Designing a nanobody against a Rap1a immunity protein domain

The target is a Rap1a immunity protein domain-containing protein from Alphaproteobacteria, possibly just one domain of it. The site combines helical surface with neighboring loops.

Target sequence: MPVSPHLPRALLFGAALIATSALPGHAQPAPPENWPAIKCERYTKAYGEALSKLGRKGLSPDFLDAHQAFLASGCSIKGEVCPRSAEELNLANVMVVMGMNQGMASTFMPFACPKR

Starting nanobody: QVQLQESGGGLVAAGGSLRLSCAASGNISSLGLVGWYRQAPGKERELVASILSNGFADYADSVKGRFTISRDNAKNTVYLAMASLKPEDTAVYYCAATRRVAGYSSSKPEDLFEYWGQGTQVTVSS

Co-folded model of the target and the binder:
Amino acid sequence: MPVSPHLPRALLFGAALIATSALPGHAQPAPPENWPAIKCERYTKAYGEALSKLGRKGLSPDFLDAHQAFLASGCSIKGEVCPRSAEELNLANVMVVMGMNQGMASTFMPFACPKR
Amino acid sequence: QVQLQESGGGLVAAGGSLRLSCAASGNISSLGLVGWYRQAPGKERELVASILSNGFADYADSVKGRFTISRDNAKNTVYLAMASLKPEDTAVYYCAATRRVAGYSSSKPEDLFEYWGQGTQVTVSS
């Protein structure tokens, strides 16, 4: 037989086993259905709370616009929100903390600055 | 190099209170973030509370309103005050710390932390 129906299924099953079991390696329970959307919703709420608590002083239009673009993309456009001021860096730190407490990896966060 | 040592664990009745301490043996003034993780038998390690060097603190939903994290930089110590304890809070509690927060990227939240304590057992009896 030129194609084995079991070889592709065995490979997918092996990958699915890594994804479906609560193995210590990636140390997370099975994500809920629609986890990317739920994660973005939680992040969006956290961002609103952080802005309310910290205020907008020192937050540049470029920073705020880039962050809004991240949110509008469903939290999928990453690495384009560059904190430069002390206030922007503090907000980024707060978002990392709040995101981690919601089970988000730091790679979910949009904060990165272009290289020179 | 920073070493972290937890204390204050023990056995407590449900509804009771306990305060954990995380003492640093090095220069804690450079630590940008300190967190408390817990791990129950057969479960994954989870972050329950964390605090930035400027005093901003946040909590997992499961402990919000019951746990309070605080930081005393002069004493190189972070505390976790736990109130209204439930049997579900039974776990080994770990203190973790890192010097840098934003500008660091990793695939797992716990990989952000550079220093880890040995853990202290908390057991909440029903």

All structures and binding outcomes here come from computation, and none has been measured. Numbering runs sequentially along each chain, without an antibody scheme.

The starting binder lays CDR2 against the target helix spanning N90 to N101. Binder L33 in CDR1 meets target V97, while CDR3 reaches target A92, N93, V96, M100 and S106. The baseline is the best design so far, and each trial builds on it.

Trial 1. What do the binder mutations A102V, S106G and L112Y do in CDR3?

Prediction: The variant underperforms in silico. V102 keeps alanine's contacts and adds target V96, but G106 loses a hydrogen bond to target S106, and Y112 leaves target M100 for V96 and S106. The binder shifts, and its V101 loses target V96, so the new packing may merely replace the old.

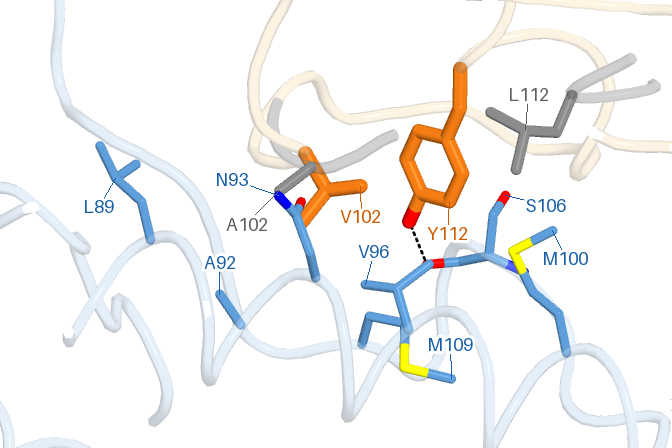
A102V and L112Y near target A92, V96 and M100, with old side chains gray, new ones orange and target residues blue. The close-ups each come from a single predicted structure, whose polar contacts are dashed; the text counts only contacts that most of the models share.

Trial 2. How does the binder fare with L33F, F56W and S106V?

Prediction: Binding is predicted to weaken greatly. In the baseline, binder L33 touches target V97, and F56 in CDR2 covers target V94, V97 and M98. Larger rings might crowd this hydrophobic patch, but the variant cannot be placed reliably enough to tell.

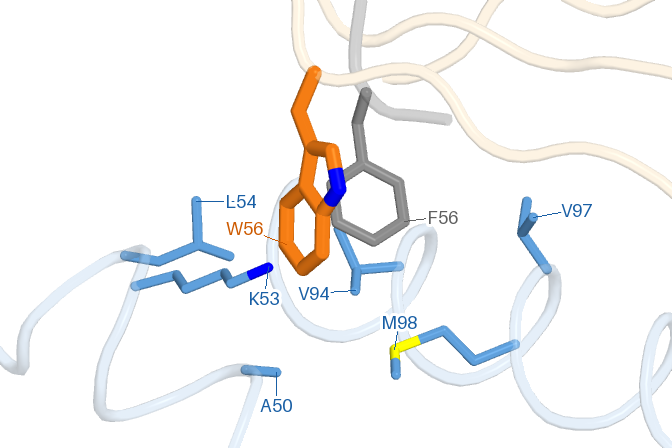
F56W beside target V94, V97 and M98.

Trial 3. What about L33M, F56Y and S106T at the same binder positions?

Prediction: These are also expected to impair binding severely. Methionine stays hydrophobic, tyrosine keeps the ring and threonine keeps the hydroxyl, yet no dependable complex emerges. One possibility is that tyrosine's added hydroxyl suits the nonpolar patch poorly.

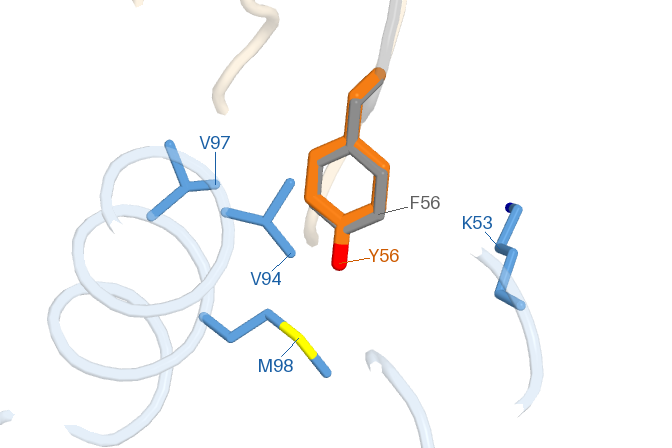
F56Y overlaid on the baseline pose, near target V94, V97 and M98.

Trial 4. What follows from F56V in CDR2 with S107N in CDR3?

Prediction: The pair underperforms badly in silico. Binder S107 only grazes target A105 and T107, whereas F56 lies against the helix. Losing that broad ring seems the likelier cause, although the new arrangement is uncertain.

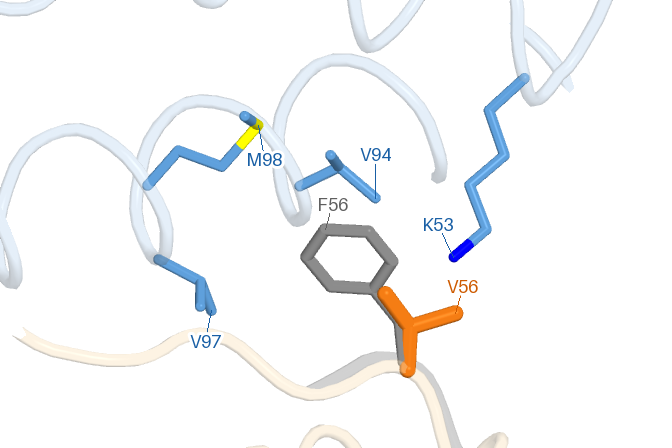
F56V placed on the baseline pose beside target V94, V97 and M98.

Trial 5. How do S50Y in CDR2 and S107E in CDR3 compare with the baseline?

Prediction: They are predicted to weaken binding sharply. Binder S50 hydrogen-bonds to target N101, where a tyrosine may not fit, and glutamate brings a charge near target A105 and T107. Without a trustworthy pose, both explanations remain guesses. The starting design is still the baseline.

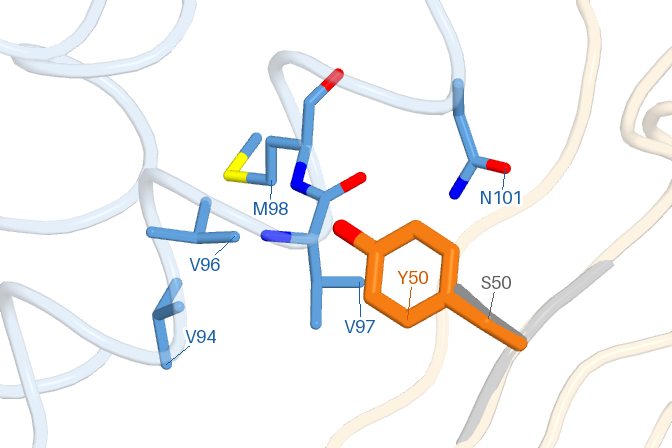
S50Y superimposed on the baseline pose near target V97 and N101.

Trial 6. What happens with G32L, Y59A and A102L, one mutation in each CDR?

Prediction: This design outperforms in silico and becomes the baseline. Binder A102 touches target A92 and N93, with a backbone hydrogen bond to the latter. L102 gives up target N93 but spans A92 and F111, a hydrophobic pair that plausibly suits leucine's longer reach. Binder L32 newly brushes target N93, and position 59 stays marginal to target N101. No mutation can be credited alone.

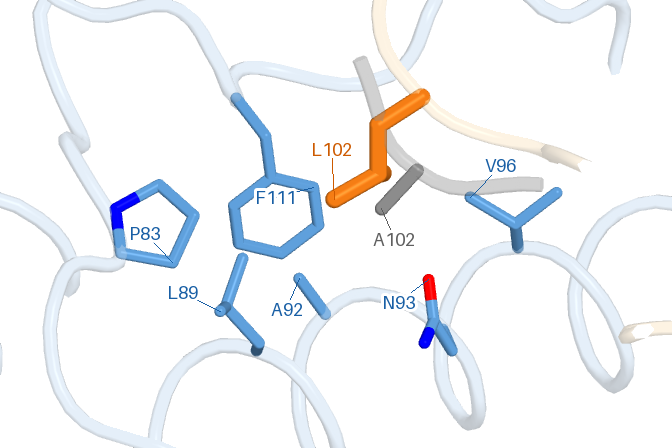
A102L among target A92, N93, V96 and F111.

Trial 7. What if the binder now takes F56V, L102M and S106Y?

Prediction: The combination is predicted to impair binding greatly. M102 adds target P83 and a backbone hydrogen bond to N93, while Y106 spreads over target V96, M100, A105 and S106. However, the binder moves, and V56 retains only target V94. Extra CDR3 contacts apparently cannot replace the ring's coverage of target V97 and M98.

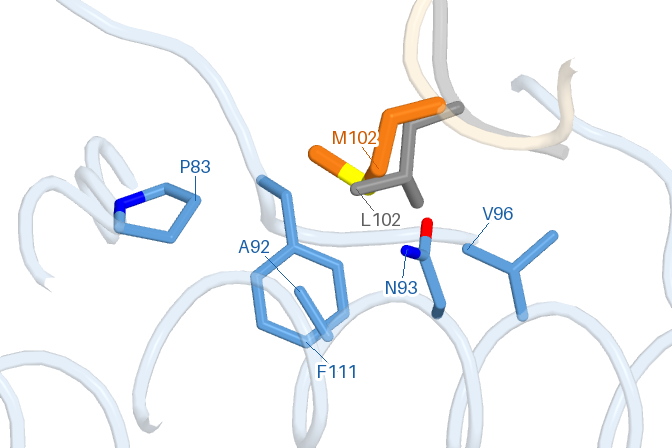
L102M near target P83, A92 and F111, with the old binder laid onto the new pose.

Trial 8. What comes of the binder mutations F56V, D58L and Y104N?

Prediction: Modelled binding weakens steeply. Besides removing the F56 ring, this set replaces an aspartate that hydrogen-bonds to target N101 with a side chain that cannot. Binder Y104 has only a glancing contact with target S106 to lose. The variant's own contacts are unresolved.

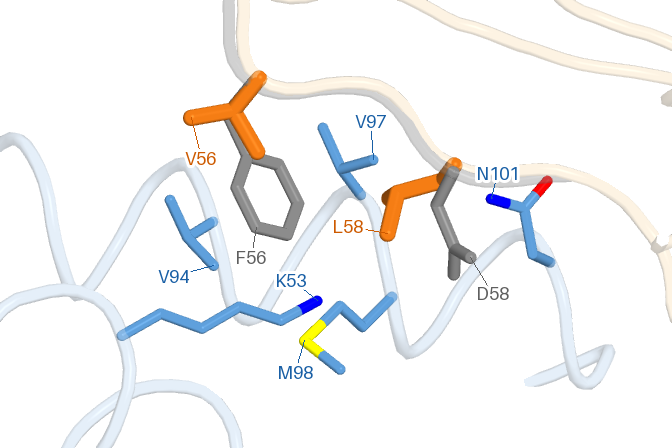
F56V and D58L overlaid on the baseline pose near target V94, M98 and N101.

Trial 9. What is the effect of S50P in CDR2 with P109N in CDR3?

Prediction: The pair is predicted to strengthen binding, and both mutations join the baseline. Binder S50 by now hardly meets the helix, whereas P50 rests on target V97. N109 trades proline's contact with target A105 for packing on M100 and hydrogen bonds to the target backbone at M104 and S106. An amide can donate hydrogen bonds that proline cannot, which may contribute. Binder L33 also gains target M100 as binder L112 loses it.

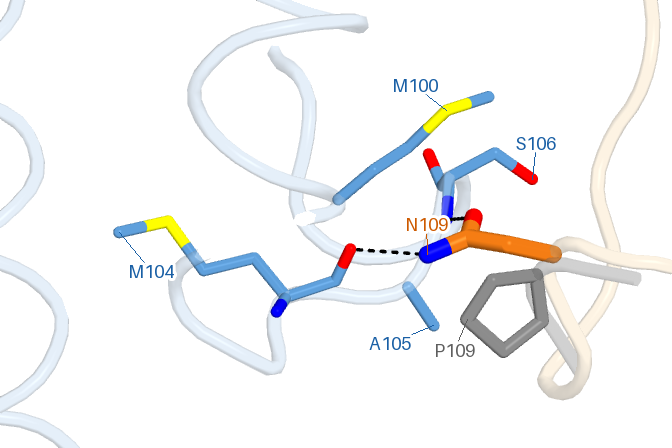
P109N beside target M100, M104, A105 and S106.

Trial 10. How does CDR3 respond to V101Y, Y104L and S105Y?

Prediction: The design underperforms by a wide margin in silico. Binder position 101 leaves target V96 for P83, L89 and A92, the pose changes, and binder L102 loses target A92 and F111. Tyrosine may be displacing its neighbor. Binder L104 and Y105 offer little contact in return.

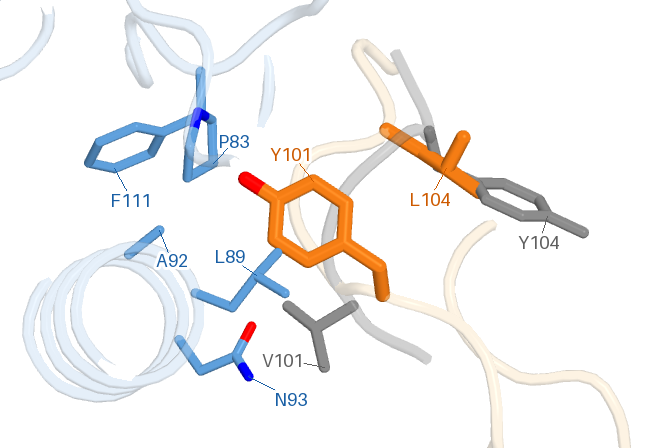
V101Y and Y104L with target P83, L89, A92 and F111, the old binder laid onto the new pose.

Trial 11. What do V101I, L102I and the reversion N109P do in the same loop?

Prediction: They are predicted to weaken binding substantially. Both isoleucines keep their predecessors' partners, and I101 adds target N93. Proline still meets target M100 but loses the hydrogen bonds to M104 and S106, a plausible cost. Binder L33 also slips off target V97.

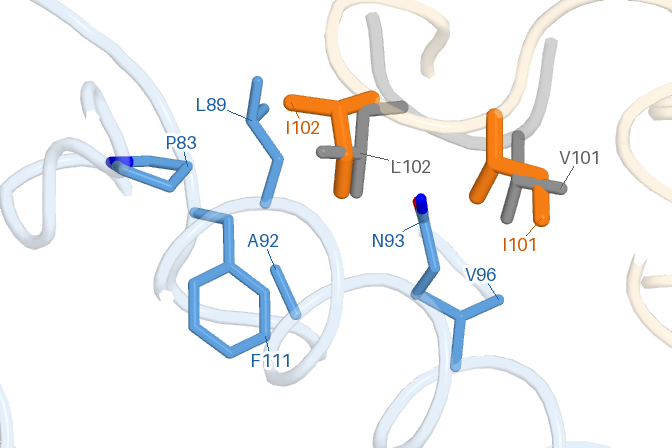
L102I and V101I near target A92, N93, V96 and F111.

Trial 12. Where do L33M, L52Y and D58Q leave the binder?

Prediction: It heavily underperforms the baseline in silico. Binder L33 normally covers target V97 and M100, L52 covers target N93, V94 and V97, and D58 bonds to target N101. All three replacements are longer and might crowd the helix, but no reliable pose confirms this.

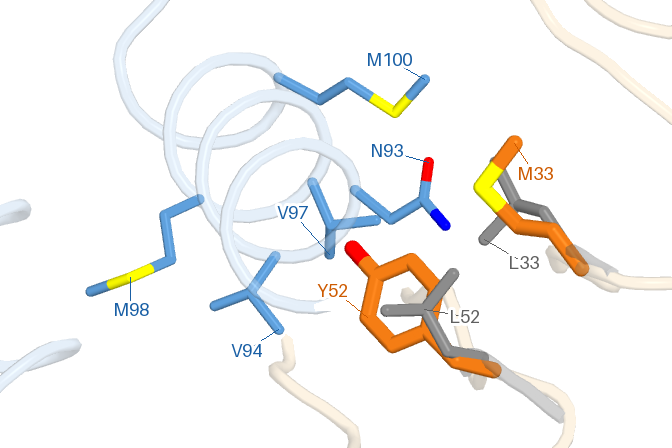
L52Y and L33M set onto the baseline pose by target N93, V94, V97 and M100.

Trial 13. What if the reversion P50S accompanies S105L and F113M in the binder?

Prediction: This set is predicted to impair binding. S50 hydrogen-bonds to target N101, and L105 gains packing on target V96, S106 and T107. Meanwhile, binder D58 loses its hydrogen bond to target N101, binder L33 loses target V97 and M100, and M113 makes no lasting contact. The losses along the helix may outweigh the gains.

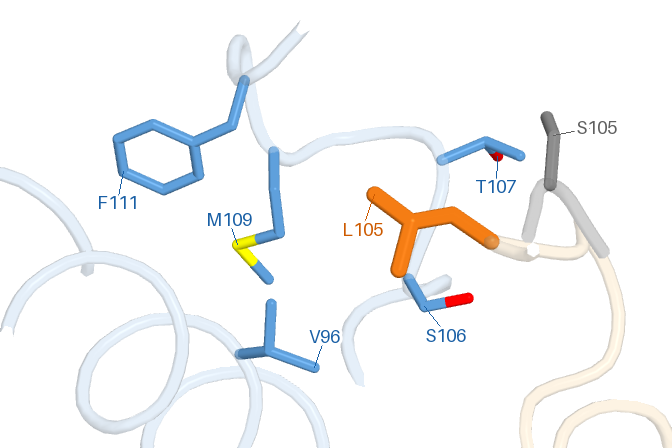
S105L beside target V96, S106 and T107.

Trial 14. How do the binder mutations N54L, D58T and V101H play out?

Prediction: Binding is expected to weaken greatly. L54 touches target N90 without asparagine's hydrogen bond, though T58 keeps a bond to target N101. H101 leaves target V96 for L89, the binder repositions, and its L102 loses target A92 and F111. The resemblance to V101Y suggests that rings fit poorly here.

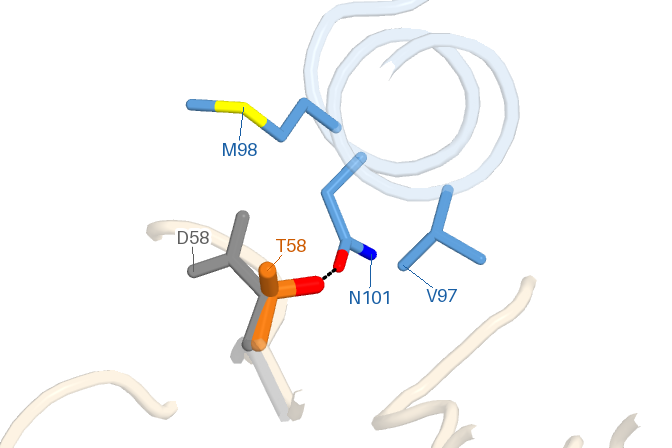
D58T near target V97, M98 and N101.

Trial 15. What results from the reversion A59Y with Y104K and S105R in CDR3?

Prediction: The mutations are predicted to improve binding, and all are kept. Binder Y104 and S105 only skim the target. Now K104 makes a backbone hydrogen bond to target S106, while R105 lies against target T107 and bonds to the backbone of T107 and M109. Arginine's reach and hydrogen-bond donors may suit these exposed carbonyls, though its effect is not isolated. Binder Y59 remains peripheral, and L102 adds target N93.

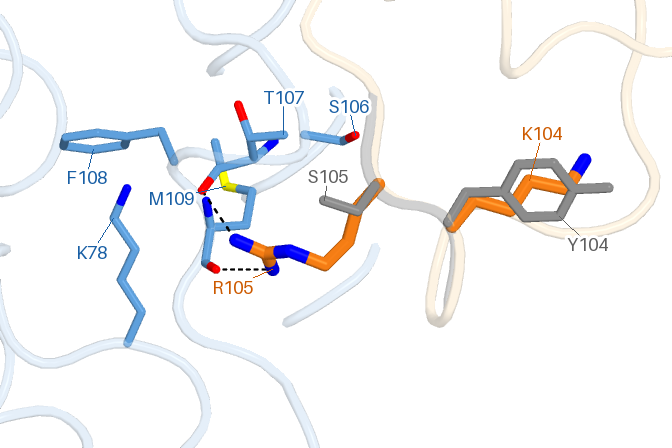
S105R and Y104K with target S106, T107 and M109.

The best design is that of trial 15, which far outperforms the start in silico and has a confidently modelled interface. It carries G32L, S50P, A102L, Y104K, S105R and P109N.

Final nanobody: QVQLQESGGGLVAAGGSLRLSCAASGNISSLLLVGWYRQAPGKERELVAPILSNGFADYADSVKGRFTISRDNAKNTVYLAMASLKPEDTAVYYCAATRRVLGKRSSKNEDLFEYWGQGTQVTVSS

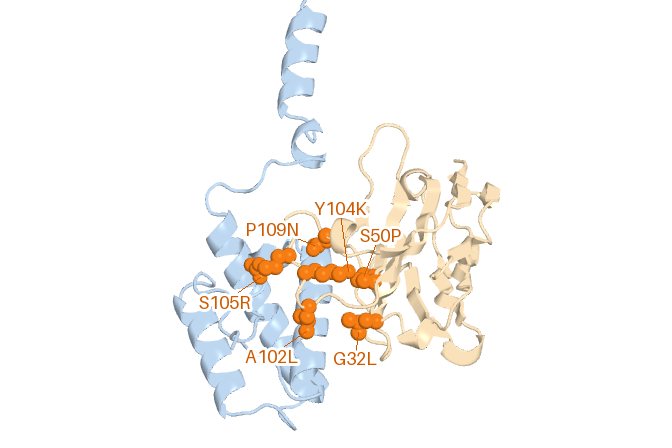
The final complex, with the target pale blue, the binder pale orange and side chains that differ from the start as orange spheres.

The predictions favor a binder that covers the target helix with hydrophobic side chains: leucines at 33, 47 and 52, proline at 50, and phenylalanines at 56 and 113. They also favor a compact valine at binder 101 against target V96, and leucine at 102 reaching target A92 and F111. Polar contacts complete the interface, with binder N54 bonding to target N90, and binder R105, S106 and N109 bonding to the target backbone between M104 and M109.

The predictions disfavor sets that replace binder F56, put aromatic rings at 33, 50, 52 or 101, or remove the hydrogen bonds of N54 or N109. Because mutations always come in groups here, each preference is an inference, and added contacts alone do not guarantee better predicted binding.